Editing a minibinder against general stress protein 69

The target is bacterial general stress protein 69: MVGAMADLVKEGKVRYLGLSEASAASIRKAYAVHPIAALQSEFSLLTRDVETEILPVCRELGISLVPFSPLSRGLITNTIKIDELRSNDFRKTLPRFSDDHKDNNQHMAEAFAALALQKNCTAAQLALAWVLAQGDDIIPIPGTKRPKYLRENAASVDIILSPADRHDIQDVIAKYPDTGMRYASGALKLVNN

The starting binder is: SPEERLYEIMREADRLIRRLRRLYGRNIEFVLWLEQDEDGNDIIEVQWYLKSNPGAPKSQIFN

Every structure and outcome here is a computer model's presumably reasonable guess, and none has been measured.

Is binding to the target diminished when the starting binder takes W33K and D42V? Prediction: yes, greatly. W33, on the binder's first strand, lies against target G18, L19, A38, L39 and Q40, while D42, on its second strand, touches target M1. The variant cannot be placed reliably on the target. Losing the broad tryptophan ring is a plausible cause, though the edits came together. The start remains the running best.

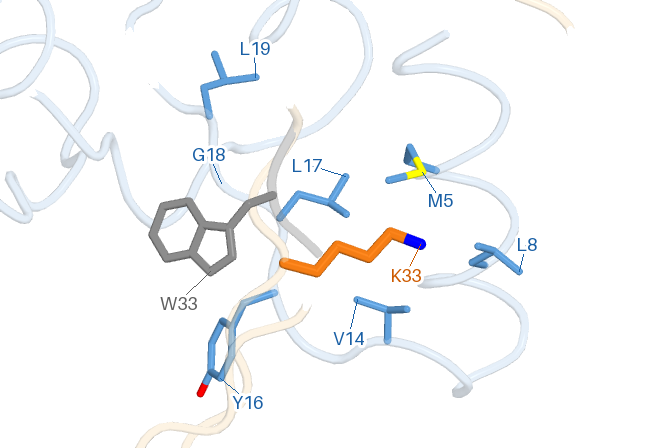
W33K near target Y16, G18 and L19, with the old side chain gray, the new one orange and target residues blue. Throughout, dashed lines are the polar contacts of just the one model drawn; a bond that most other predictions lack is treated as absent in the text.

How does the L32R, E35D variant stack up against the running best? Prediction: far behind it. Binder L32 nestles among target M5, V14 and L17, and its backbone hydrogen-bonds to target Y16 and G18, pairing strand with strand. Binder E35 touches target S20. The variant has no dependable bound structure, but a charged arginine would be expected to suit that greasy site poorly.

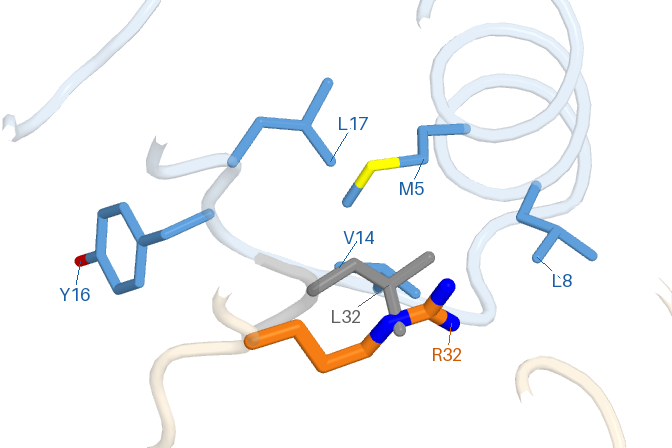
L32R beside target M5, V14 and L17.

How is the thermodynamic favourability of binding affected by E29W and A56W? Prediction: it drops sharply. E29, on the binder's first strand, only grazes target R15, and its loop residue A56 makes no lasting contact. With the tryptophans, the binder's position becomes uncertain. Their bulk may interfere, but the old contacts do not explain the loss.

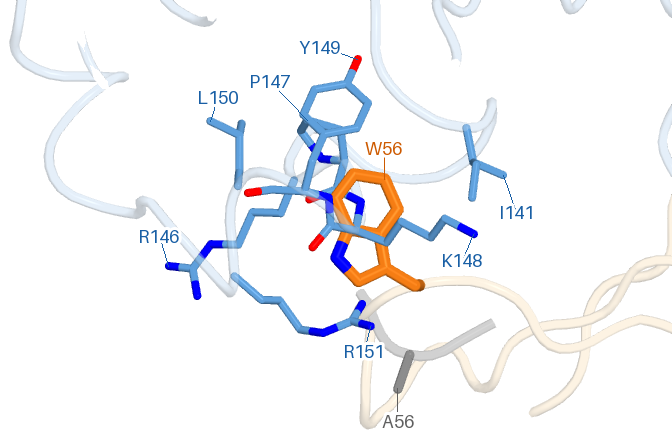
A56W, laid onto the earlier design's pose, near target I141 and R146 through R151.

If we swap in L32F and P54I, does the binder hold onto the target any differently? Prediction: yes, it loses much of its hold. No convincing complex emerges. Phenylalanine is still hydrophobic, but may be too large for the space among target M5, V14 and L17. Binder P54 has no steady partner, though replacing a rigid proline could also unsettle its loop.

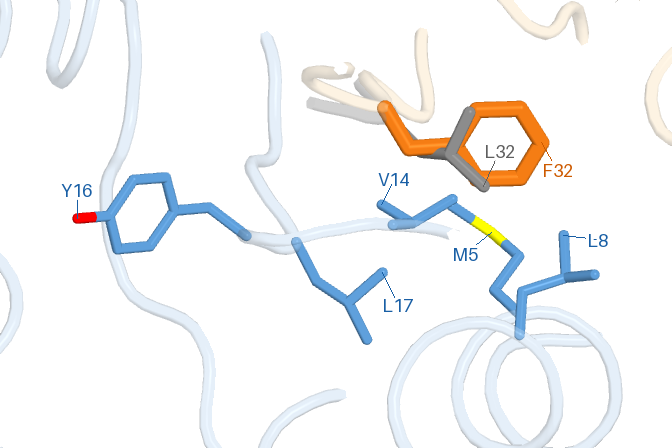
L32F beside target M5, V14 and L17.

Is binding diminished in the I44R, A56Q variant? Prediction: yes, severely. I44, on the binder's second strand, rests against target M1 and M5, whereas binder A56 has no regular contact to lose. The variant's placement is again unreliable. A charge next to the target's methionines is the likelier culprit, although neither edit is isolated.

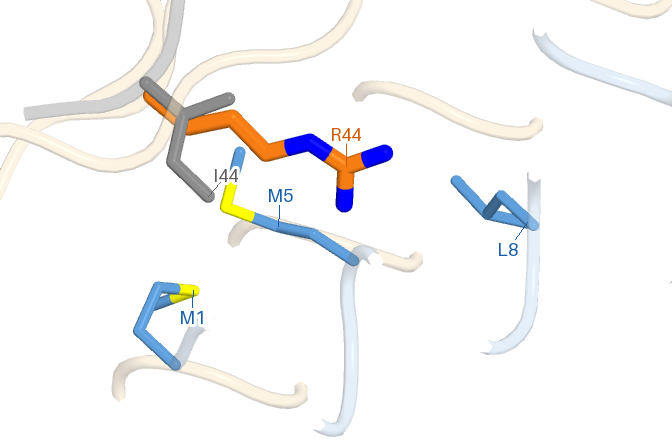
I44R, laid onto the earlier design's pose, near target M1, M5 and L8.

How does the L6F, D42Y variant compare with the running best on binding? Prediction: far ahead of it. In the binder's first helix, L6 reaches only target M1, while F6 also reaches A4 and M5. Binder Y42 touches target M1, as the aspartate did. Binder E3 and Y7 now meet that methionine too, while binder L34 leaves it and I44 leaves both methionines. The aromatic rings seem to cover this nonpolar patch better, though their shares cannot be separated. Both edits are carried forward.

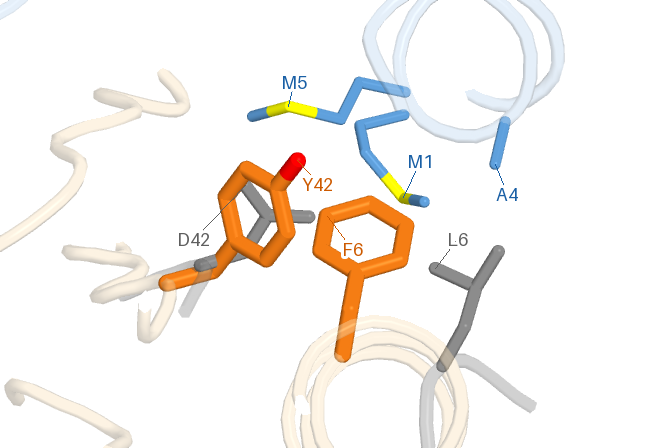
L6F and D42Y with target M1, A4 and M5.

What do W33Q and Y49W do to the favourability of binding? Prediction: it goes down. Binder Q33 keeps target G18 and Q40 and adds a hydrogen bond to the backbone of L19, but gives up A38 and L39. Binder position 49, on the second strand, only brushes target R15 with either ring. The new bond probably cannot replace the broad surface of W33.

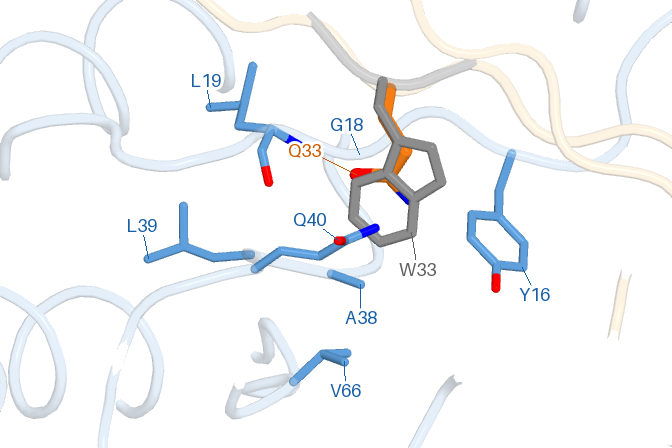
W33Q with target G18, L19, A38, L39 and Q40.

With E38V swapped in, does the binder hold on any differently? Prediction: not really. This binder loop residue trades contact with target L190 for K189, suggesting that its charge matters little. The edit is not kept.

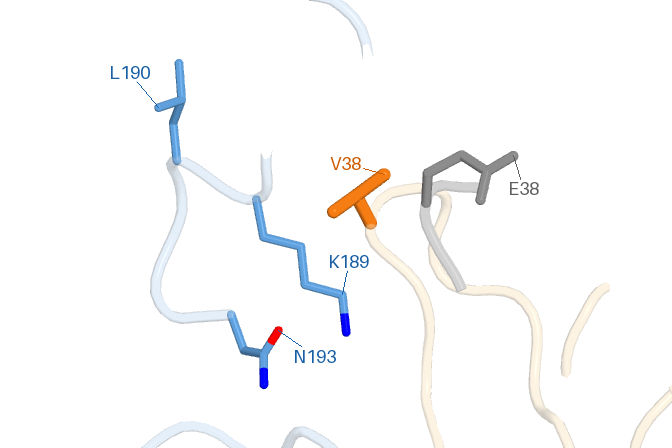
E38V near target K189, L190 and N193.

Is binding diminished in the M10L variant? Prediction: no, it is enhanced. M10, in the binder's first helix, touches target A4, M5 and L8. Leucine touches only A4, which binder F6 now leaves, so the contacts do not explain the gain. Perhaps the less flexible, helix-friendly leucine costs less to hold in place. M10L joins the running best.

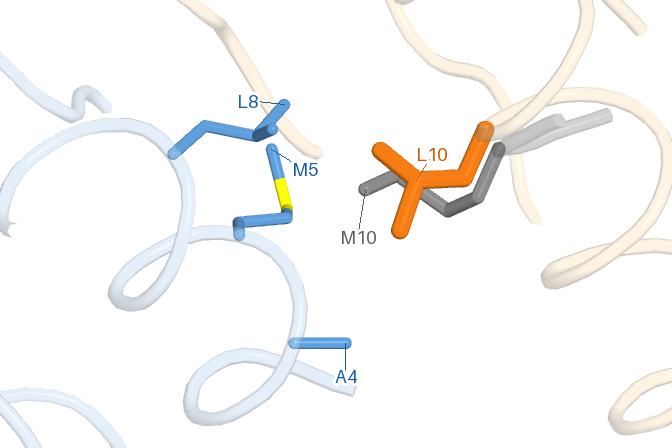
M10L with target A4, M5 and L8.

How does R21M stack up against the running best? Prediction: roughly level. R21, further along the same binder helix, hydrogen-bonds to the backbone of target K13, and methionine leans against that lysine instead. One interaction appears to offset the other, and R21 stays.

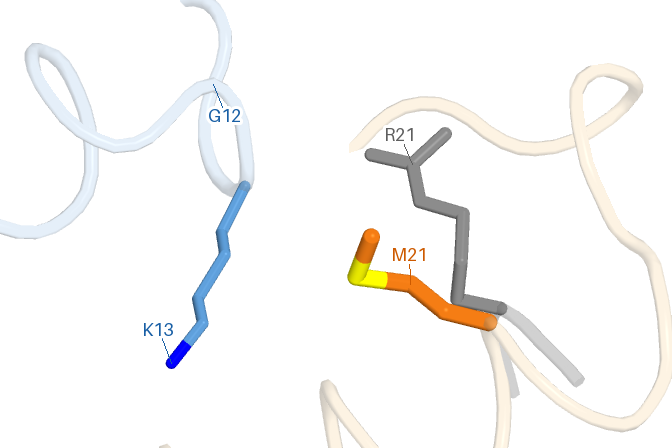
R21M beside target G12 and K13.

How is the favourability of binding affected by F6V and Y42R? Prediction: it falls steeply. Binder V6 keeps target M1 but no longer reaches M5, and binder R42 still touches M1. Binder E3 and Y7 lose that methionine, while binder L32 gains target L8 and binder L34 gains target M1 and L19. These gains apparently cannot make up for removing both rings.

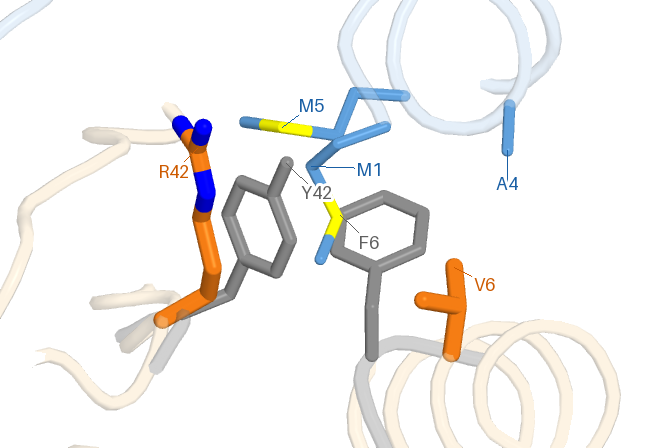
F6V and Y42R with target M1, A4 and M5.

If we swap in L10V and E38M, does the binder's grip change? Prediction: yes, it becomes much weaker. Binder V10 loses target A4 and finds no steady replacement, while binder M38 keeps target L190 and adds A187. Binder Y7 and L32 pick up target A4 and L8, respectively. Since position 38 tolerated an earlier edit, suspicion falls on V10, which is short and less suited to a helix.

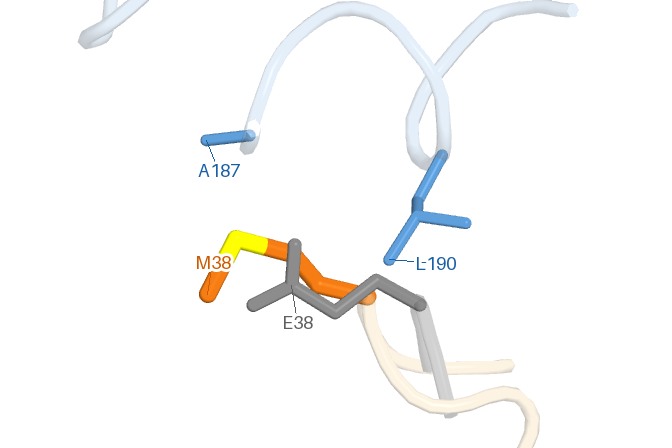
E38M near target A187 and L190.

Do Y7I and I17W diminish binding? Prediction: yes, by a wide margin. Both sit in the binder's first helix, where Y7 touches target M1 and I17 lies just within reach of target L8, K13 and V14. The variant yields no trustworthy arrangement. Tryptophan may crowd the interface, the tyrosine ring may be missed, or both.

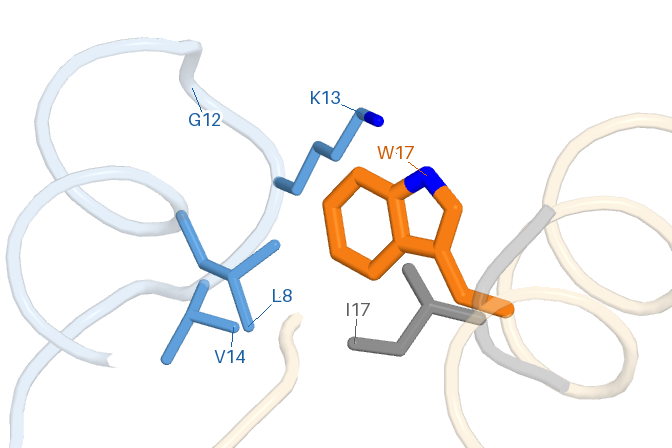
I17W near target L8, K13 and V14.

Where does the F6V, E35N variant stand against the running best? Prediction: far behind it. Binder V6 again loses target M5, and binder N35 keeps target S20 but loses E21. Binder E3 and Y7 once more leave target M1 as binder L34 gains it and target L19. The same shift in both F6V variants points toward the missing phenylalanine, though neither step tests it alone.

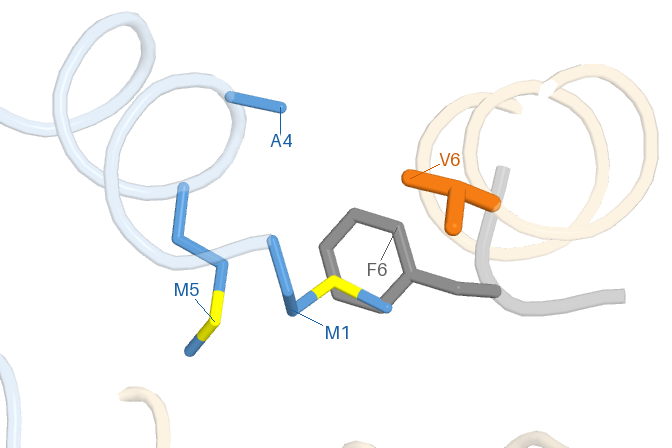
F6V with target M1, A4 and M5.

How do Y7W and P57W affect the favourability of binding? Prediction: it decreases. Binder position 7 moves from target M1 to A4, which binder F6 also regains. In the binder's loop, W57 touches target P142 just as the proline did. Less cover for target M1 or a looser loop could be responsible.

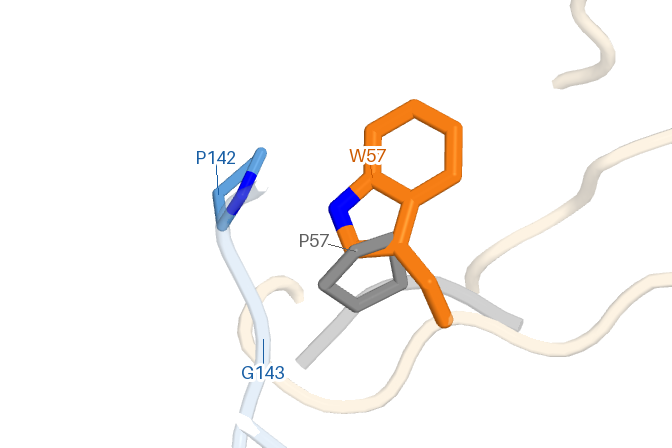
P57W beside target P142 and G143.

Does the binder hold on differently with R21M and E35D? Prediction: no, about as before. Binder M21 again exchanges a hydrogen bond for packing against target K13, and the shorter D35 keeps target S20 but not E21. Elsewhere, binder E3 and Y7 leave target M1 and binder W33 leaves target L39, while binder Y7, L34 and P57 gain target A4, L19 and K145, respectively. Neither edit is kept, but tolerance of E35D here suggests that L32R drove the second step's loss.

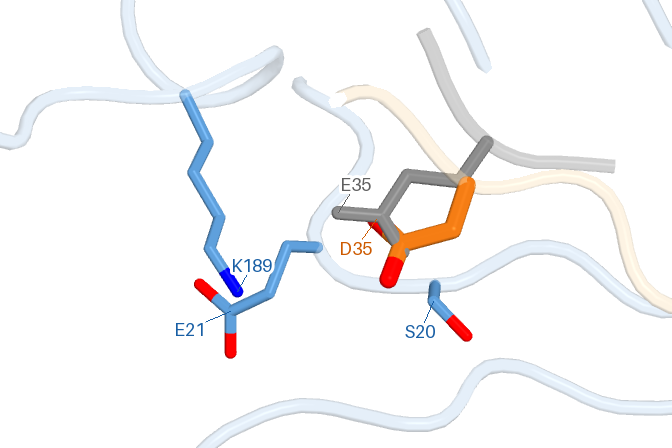
E35D near target S20, E21 and K189.

Is binding diminished in the R18D, S59K variant? Prediction: no, it improves. R18, in the binder's first helix, puts a positive charge close to target K13, and aspartate turns that repulsion into a salt bridge. Position 59, on the binder's third strand, has no lasting target contact before or after. The charge reversal is therefore the likelier explanation, though it is not isolated. Both edits are kept.

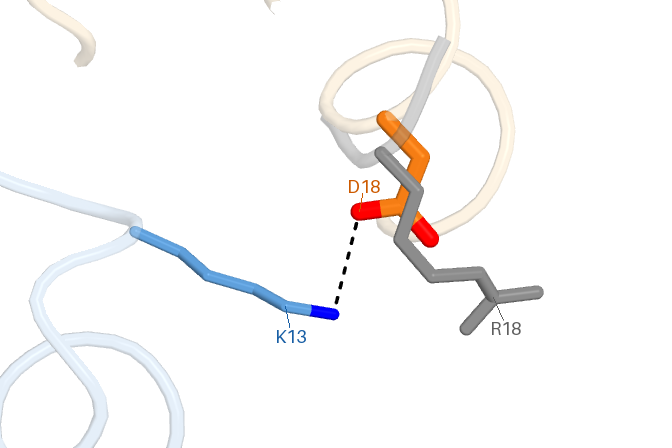
R18D beside target K13.

The best design overall carries L6F, M10L, R18D, D42Y and S59K, and is predicted to bind far better than the start, with a confidently modelled interface.

Its sequence is: SPEERFYEILREADRLIDRLRRLYGRNIEFVLWLEQDEDGNYIIEVQWYLKSNPGAPKKQIFN

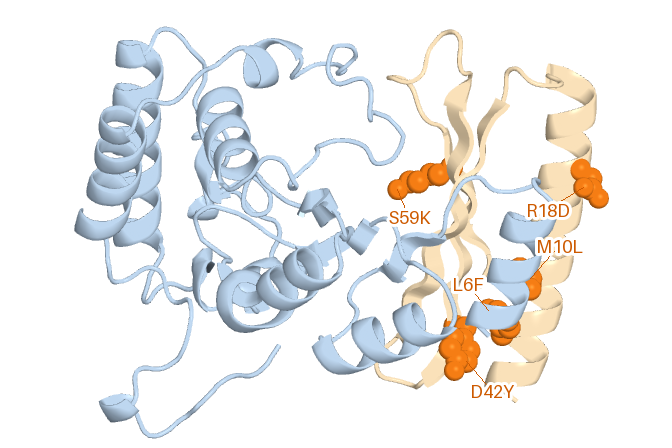
The final complex, with the target pale blue, the binder pale orange and side chains that differ from the start as orange spheres.

The predictions favor a binder that pairs a strand with the target and lays a helix alongside. The backbones of binder F30, L32 and L34 hydrogen-bond to target R15, Y16, G18 and S20. On that binder strand, the preferred side chains are leucine at 32, fitting among target M5, V14 and L17, and tryptophan at 33, spreading across to target A38, L39 and Q40.

Around target M1, A4 and M5, the predictions favor nonpolar cover from aromatic binder residues F6, Y7 and Y42, with leucine at 10. Target K13 is best met by negative charge, supplied by binder D14 and D18. Binder positions 21 and 38 look more forgiving, accepting methionine and valine respectively.

The things to avoid are less certain, since most come from paired edits. Predicted binding suffers in binders with positive charge at 32, 33, 42 or 44 or close to target K13, with valine at 6 or 10, or with extra bulk at 17 or 32.